Interviewer: The target is profilin: MNQIQVLLHTALIDSGHIEKCGLLIRDTSEIKTTSVGYKLEQSDVDTLVNAFNQPTALRKKGLYFNEVYYTCIRADNESIYAKENNRGLILIKTKVYILFGTFNDRMNPAIAIEAIEKLGDYFKAKEQQ

The starting minibinder is: NSSFDKEISDETLQELIDLVKNGEEVPEEILEQVANSLVAFILFVVLVERYGRKPSDREKRFLERLQ

Predicted structure:
Amino acid sequence: MNQIQVLLHTALIDSGHIEKCGLLIRDTSEIKTTSVGYKLEQSDVDTLVNAFNQPTALRKKGLYFNEVYYTCIRADNESIYAKENNRGLILIKTKVYILFGTFNDRMNPAIAIEAIEKLGDYFKAKEQQ
Amino acid sequence: NSSFDKEISDETLQELIDLVKNGEEVPEEILEQVANSLVAFILFVVLVERYGRKPSDREKRFLERLQ
Repeated sequence: MNQIQVLLHTALIDSGHIEKCGLLIRDTSEIKTTSVGYKLEQSDVDTLVNAFNQPTALRKKGLYFNEVYYTCIRADNESIYAKENNRGLILIKTKVYILFGTFNDRMNPAIAIEAIEKLGDYFKAKEQQ
Repeated sequence: NSSFDKEISDETLQELIDLVKNGEEVPEEILEQVANSLVAFILFVVLVERYGRKPSDREKRFLERLQ
């Protein structure tokens, strides 16, 4: 397990409230890393990277990700929260990255959002140095 | 330039994890390596928070220096 993957697991997966997660590179639409065993298709990577570029479409149509239509619940320039029934998808935009995580019906959305936002804040802080 | 490309050894990273999980103070030589790695720094902060231990005075000064 690479060191960024260890970080993702320690900060997000091990909270008990993030099911799958990953770190994507914004300018190349490439996967930096994902949680263990997570196979992420390129079309899904492109969807997440471009989500912040189409705010009107995002709010009206939501996101089609991993063969699921998620309804946009909240979106601003740096974060997106979307849901399908009791499943959810959270995106955090930083200067270099998109950090994302999912949660399922056994997980607390508020705790999931807090965990991924805190990790995103560390990335943003280092990018500003 | 201080991005995720800078890494400490996998052995040192695992020792950092084990020390924090066991409630042991992280030696200064490991903290100096943490200073040179964004990933190790963030992981150290997250581990300390997760396991509920208070950092030592040395660790606190080191973390303040890295900010």

All structures and mutation effects here come from computational prediction, not measurement.

In the first step, is Leu47Phe likely to harm binding? The binder's Leu47, in helix 3, rests against profilin's Thr10.

Designer: Yes, it is predicted to be harmful. No reliable pose emerges, so I can only infer that the larger, rigid ring fits poorly there. The starting design remains the parent sequence.

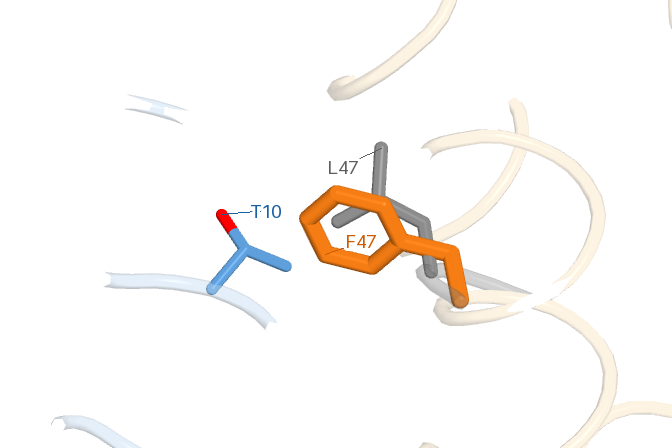
Leu47Phe beside profilin's Thr10, with the old side chain gray, the new one orange and target residues blue. Dashes in these pictures mark polar contacts in a single prediction; the text goes by what most predictions agree on, which may be fewer bonds.

Interviewer: The binder's terminal Gln67 grazes profilin's Gln129. Which direction does binding move with Gln67Ser?

Designer: Nowhere; the prediction stays flat. Serine finds no lasting partner, and the binder's Phe41 loses profilin's Lys126. The tail probably contributes little. Ties leave the parent sequence unchanged.

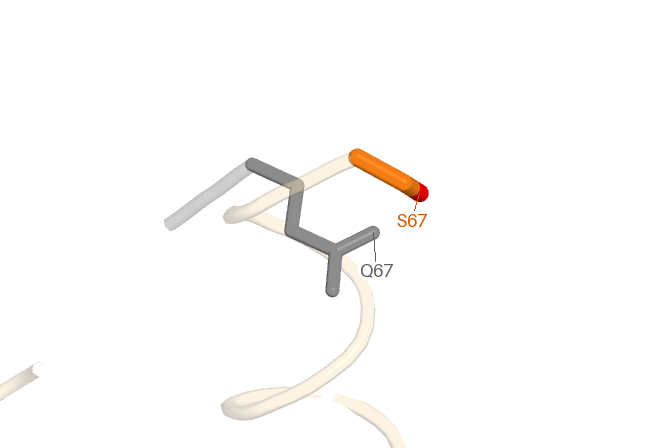
Gln67Ser, with the old binder overlaid on the new pose and no target residue close enough to draw.

Interviewer: Would Glu7Ala help or hurt? That binder loop residue only brushes profilin's Gln3.

Designer: Neither, really, as modelled. Alanine makes no stable contact, and the binder's Val39 slips off profilin's Ile4 and Leu7. The glutamate seems dispensable.

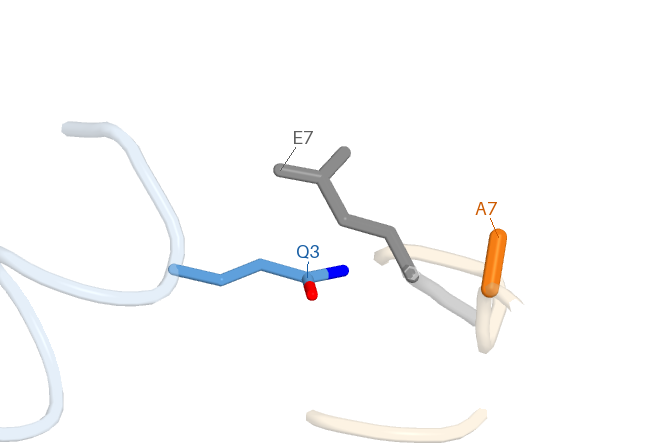
Glu7Ala near profilin's Gln3.

Interviewer: The binder's Phe4, in a loop, has no regular partner, while its Leu43, in helix 3, meets profilin's Val6, Leu7 and Thr10. I'm curious whether Phe4Tyr/Leu43Pro holds the target more firmly.

Designer: No, far less firmly by prediction, and without a credible pose. Proline lacks the backbone NH a helix needs, so it probably disrupts helix 3, though the two mutations aren't separated. Neither is kept.

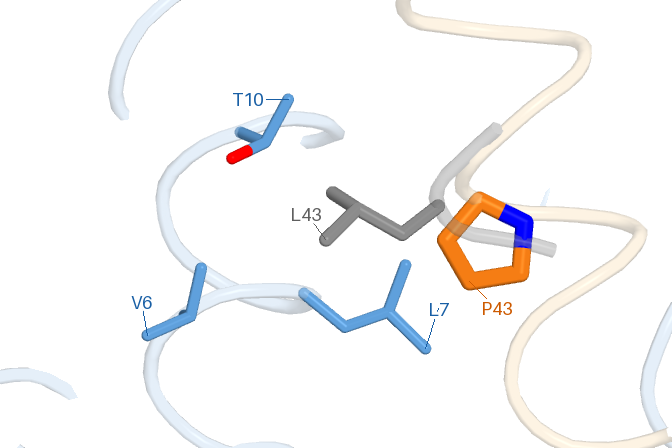
Leu43Pro overlaid on the earlier pose, with profilin's Val6, Leu7 and Thr10.

Interviewer: Is Asp5Glu/Arg50Phe an improvement? The binder's loop residue Asp5 has no consistent contact. Its Arg50, in helix 3, lies against profilin's Asp14 and hydrogen-bonds to the target backbone at Thr10 and Asp14.

Designer: No, it's a predicted setback and is dropped. Neither new residue steadily engages profilin. Phenylalanine's side chain cannot donate those hydrogen bonds, a plausible cause, although Asp5Glu may contribute.

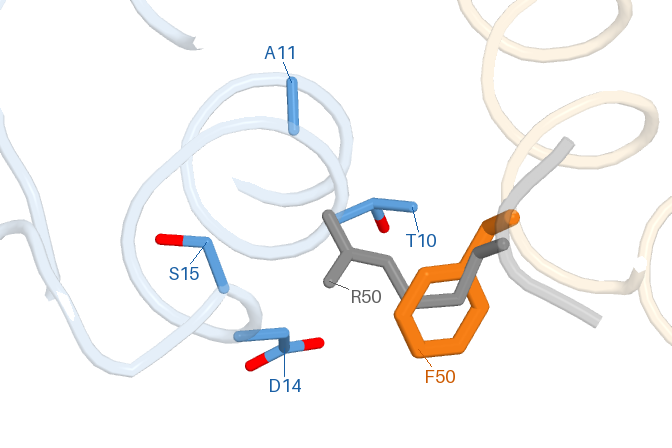
Arg50Phe with profilin's Thr10, Ala11, Asp14 and Ser15.

Interviewer: Glu49, in the binder's helix 3, leans on profilin's Lys118 and forms a salt bridge with it. Is Glu49Asp likely to be harmful?

Designer: No, it is predicted to be neutral. The shorter aspartate loses the packing, and the binder's Leu43 leaves profilin's Val6, but the salt bridge survives. Glutamate's extra reach appears unnecessary.

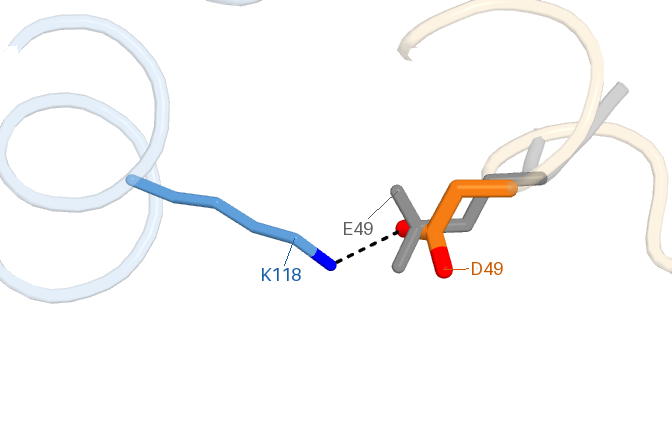
Glu49Asp beside profilin's Lys118.

Interviewer: Val45, in the same binder helix, touches profilin's Tyr122. Which way does binding move with Val45Thr?

Designer: Computed binding stays level. Threonine still touches that tyrosine, probably because it shares valine's branched shape.

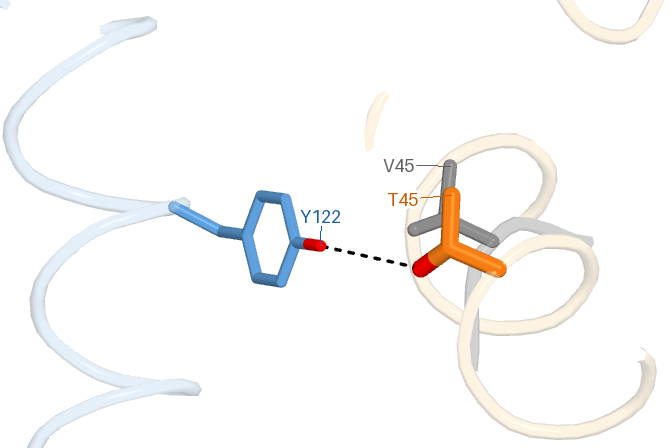
Val45Thr beside profilin's Tyr122.

Interviewer: Would Phe4Glu help or hurt, given that the binder's Phe4 has no settled contact?

Designer: Neither, in the prediction. Glutamate finds no partner either, which may explain why such different chemistry is tolerated. The parent sequence is still the original.

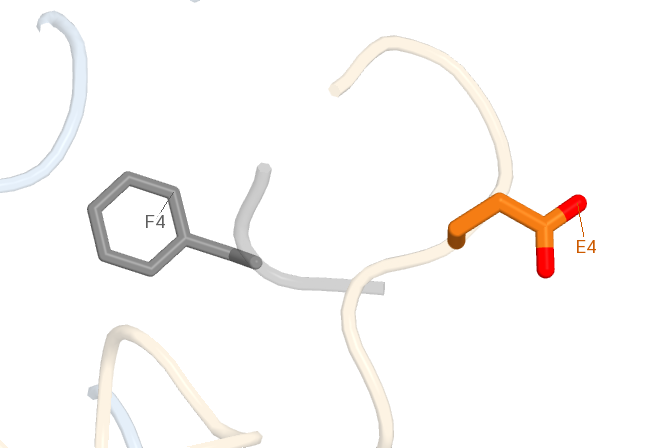
Phe4Glu, with the old binder overlaid on the new pose and no target residue within drawing range.

Interviewer: Leu13, in the binder's helix 1, sits against profilin's Gln3. Does Leu13Phe leave the target bound more firmly?

Designer: Yes, more firmly, as predicted. Phenylalanine keeps profilin's Gln3 and reaches its Val6, which the binder's Leu43 gives up. The broader ring likely covers more of this target helix. Leu13Phe enters the parent sequence.

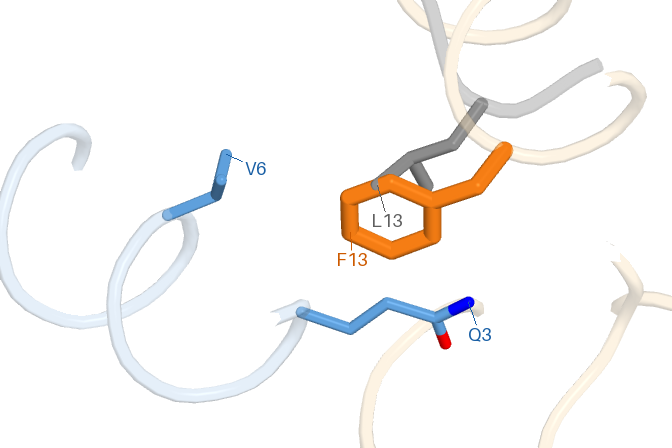
Leu13Phe with profilin's Gln3 and Val6.

Interviewer: The binder's Leu43 now touches profilin's Leu7 and Thr10. Is Leu43Met an improvement over the parent sequence?

Designer: Yes, a predicted improvement, and it carries forward. Methionine keeps both contacts and regains profilin's Val6, perhaps because its flexible, unbranched chain reaches farther. Meanwhile, the binder's Leu47 leaves profilin's Thr10, and the binder's Asp5 loses a salt bridge to profilin's Lys32.

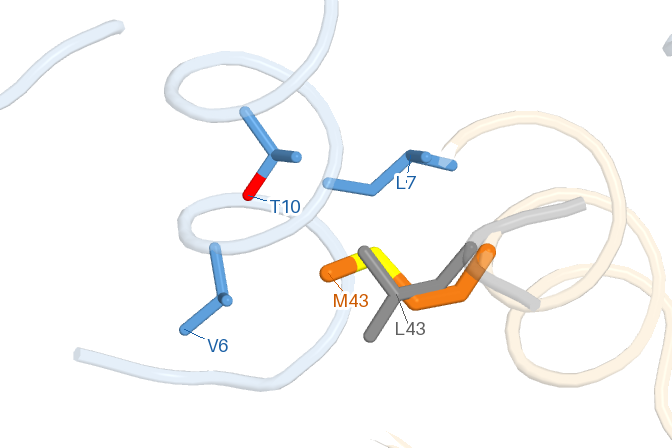
Leu43Met with profilin's Val6, Leu7 and Thr10.

Interviewer: In this parent sequence, Phe4 lies against profilin's Lys126 and Glu127. Is Phe4Leu likely to harm binding?

Designer: No, the expected effect is neutral, so it isn't adopted here. Leucine retains only profilin's Lys126, suggesting that the other contact matters little.

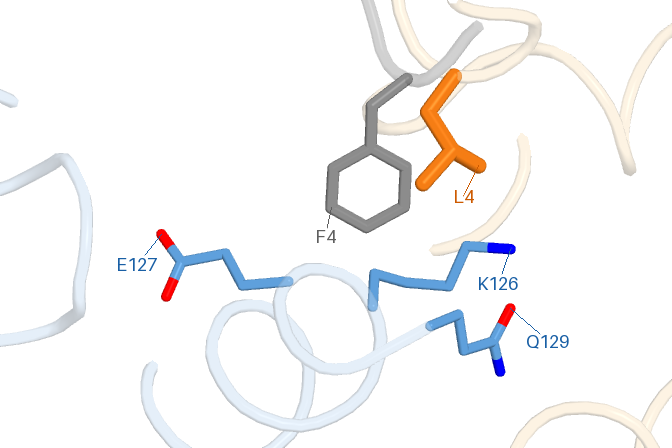
Phe4Leu with profilin's Lys126, Glu127 and Gln129.

Interviewer: Ile42, in the binder's helix 3, nestles against profilin's Leu7, Tyr122 and Phe123. Where does binding go with Ile42Phe?

Designer: Downward, in the prediction, so the parent sequence stands. The ring keeps those partners and adds profilin's Lys126. The binder's Leu47 regains target Thr10, but the binder's Leu38 loses target Phe123. The bulk may disturb neighboring packing in this sequence.

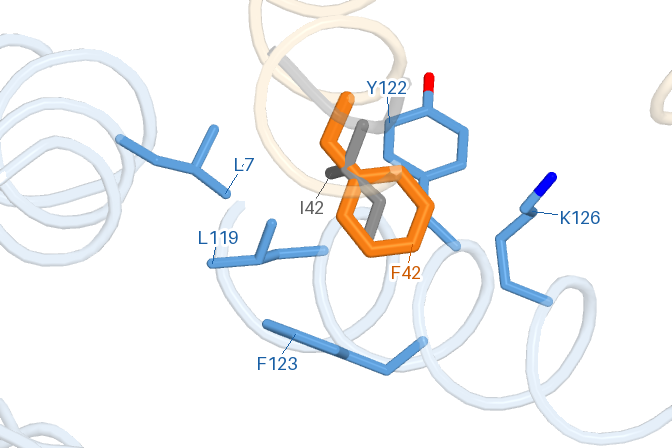
Ile42Phe with profilin's Leu7, Tyr122, Phe123 and Lys126.

Interviewer: Would Ile42Phe/Glu49Trp help or hurt? The binder's Ile42 sits as before, while its Glu49 packs and pairs with profilin's Lys118 and hydrogen-bonds to profilin's Tyr122.

Designer: Neither, really, by prediction, so the pair isn't kept. The binder's Phe42 makes the same contacts, and its Leu38 again loses profilin's Phe123. Tryptophan trades the polar bonds for packing against profilin's Ala115 and Lys118. The binder's Glu7 gains target Gln3, while the binder's Arg50 adds contact with target Ser15 and a hydrogen bond to target Ala11's backbone. These gains may offset the ring's cost.

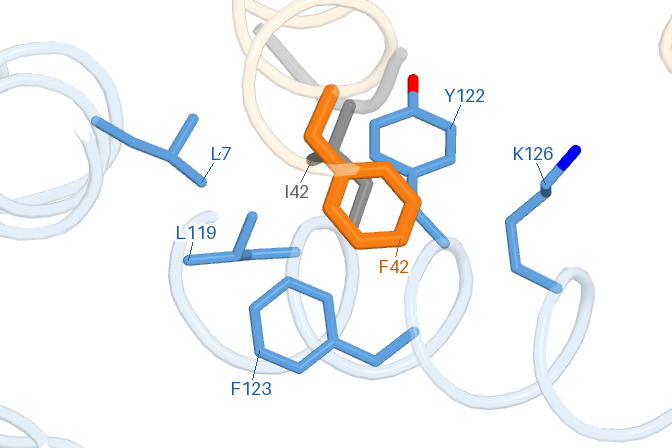
Ile42Phe in the double mutant, with profilin's Leu7, Tyr122, Phe123 and Lys126.

Interviewer: Val46, in the binder's helix 3, touches profilin's Leu7, Thr10, Ala11 and Tyr122. The binder's Arg50 meets profilin's Asp14 and Thr10 backbone. I wonder whether Val46Ile/Arg50Ala binds more firmly.

Designer: No, less firmly, as modelled, and both are discarded. Isoleucine retains only profilin's Tyr122, and alanine has no lasting contact. Crowding by isoleucine, loss of arginine's hydrogen bond, or both could be responsible.

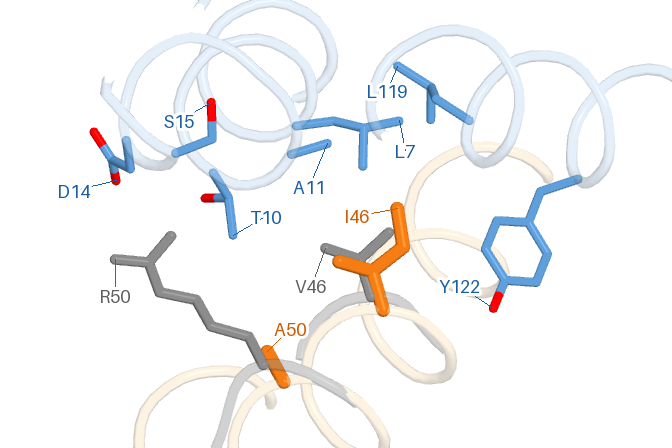
Val46Ile/Arg50Ala with profilin's Leu7, Thr10, Ala11, Asp14 and Tyr122.

Interviewer: Is Phe4Gln an improvement? The binder's Phe4 still rests on profilin's Lys126 and Glu127.

Designer: No, it's predicted to be on par. Glutamine holds neither contact, so that patch apparently offers this loop little.

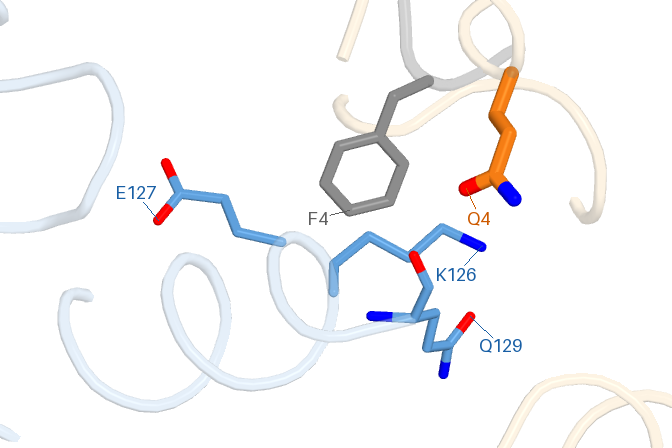
Phe4Gln with profilin's Lys126, Glu127 and Gln129.

Interviewer: Is Phe13Asn/Arg50Thr likely to be harmful? The binder's Phe13 covers profilin's Gln3 and Val6, and the binder's Arg50 still engages target Thr10 and Asp14.

Designer: Yes, the predicted harm is large, and no dependable pose remains. Shortening both side chains may remove support at opposite ends of the target helix, though their shares are unknown. The parent sequence stays.

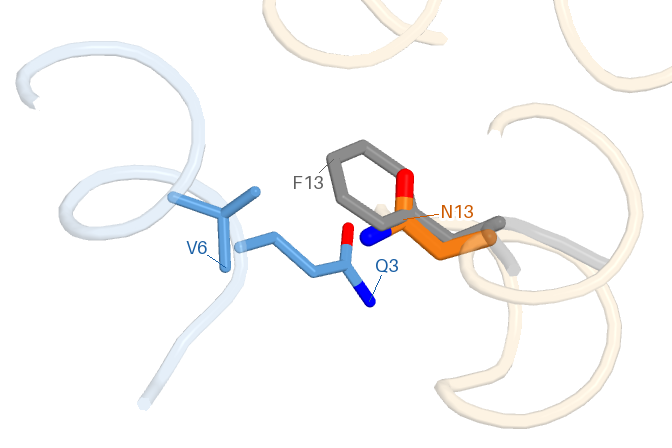
Phe13Asn with profilin's Gln3 and Val6.

Interviewer: Which direction does binding move with Glu49Asp/Arg65Leu? The binder's Glu49 engages profilin's Lys118 and Tyr122, and the binder's Arg65, in helix 4, makes a backbone hydrogen bond to profilin's Gln129.

Designer: Upward, by prediction, and both join the parent sequence. Aspartate keeps only the salt bridge to profilin's Lys118, and leucine has no stable partner, so the contacts don't explain the gain. Glu49Asp alone is neutral in the starting sequence, but that different background prevents crediting Arg65Leu.

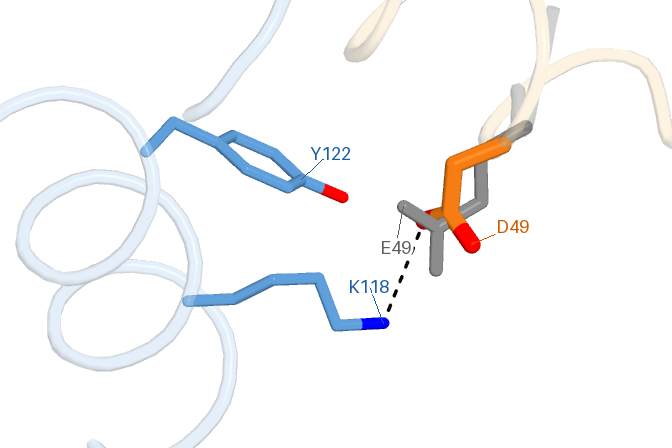
Glu49Asp with profilin's Lys118 and Tyr122.

Interviewer: The binder's Phe4 now lacks a steady partner, while its Ile42 still meets profilin's Leu7, Tyr122 and Phe123. Would Phe4Leu/Ile42Phe help or hurt?

Designer: It is predicted to help, and both are kept. The binder's Leu4 settles against profilin's Ile4, Tyr97 and Phe123. The binder's Phe42 adds target Lys126 to isoleucine's partners, and the binder's Val39 gains target Leu7. The new side chains may complement each other around profilin's Phe123. Neither helps alone in the previous parent sequence, so the pairing, the changed background or both may matter.

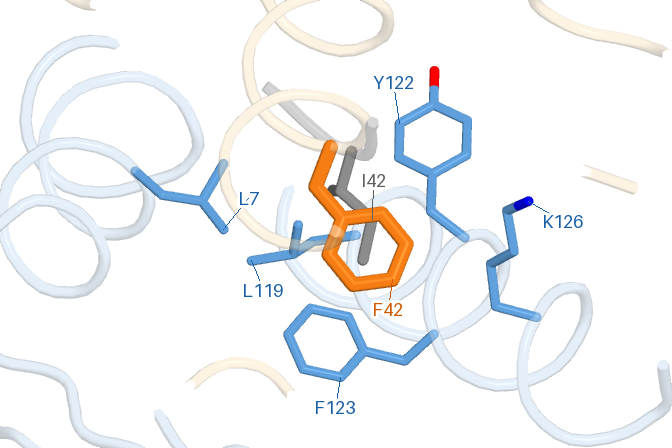
Ile42Phe in the Phe4Leu/Ile42Phe variant, with profilin's Leu7, Tyr122, Phe123 and Lys126.

Interviewer: Which design comes out best overall?

Designer: The one carrying Phe4Leu/Leu13Phe/Ile42Phe/Leu43Met/Glu49Asp/Arg65Leu. It is predicted to bind far better than the start, with a confidently modelled interface.

Its sequence is: NSSLDKEISDETFQELIDLVKNGEEVPEEILEQVANSLVAFFMFVVLVDRYGRKPSDREKRFLELLQ

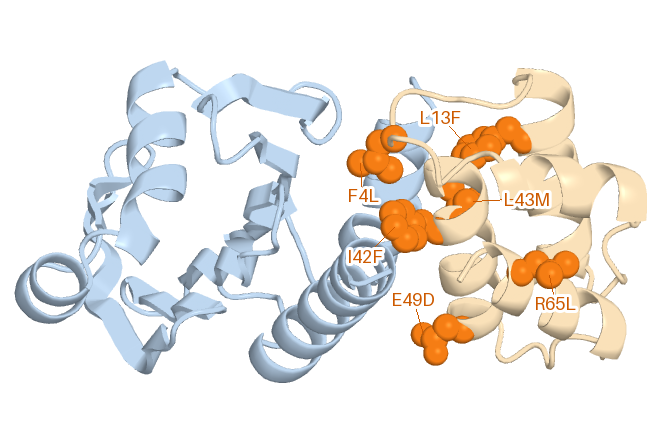
The final complex, with profilin pale blue, the binder pale orange and side chains that differ from the start as orange spheres.

Interviewer: What does this target want from a binder?

Designer: The predictions favor a hydrophobic face on the binder's helix 3, laid across profilin's terminal helices around target Leu7 and Tyr122. The binder's Leu38, Val39, Phe41, Phe42, Met43, Val45, Val46 and Leu47 form it. Flexible methionine is preferred to leucine at 43, and threonine is tolerated at 45. Phenylalanine at 42 is favored only alongside the binder's Leu4, Asp49 and Leu65.

Beside that face, they favor an aromatic ring at binder position 13 over profilin's Gln3 and Val6, with the binder's Asp10 and Ile8 backbone hydrogen-bonding to that glutamine. An acid at binder position 49 pairs with profilin's Lys118, though the salt bridge seems replaceable. The binder's Arg50 looks worth keeping for its hydrogen bonding to the target backbone: every variant lacking it fares worse, although each carries another mutation.

On the binder, the predictions argue against phenylalanine at 47 or on its own at 42 and, from paired mutations only, against proline at 43, isoleucine at 46 and asparagine at 13.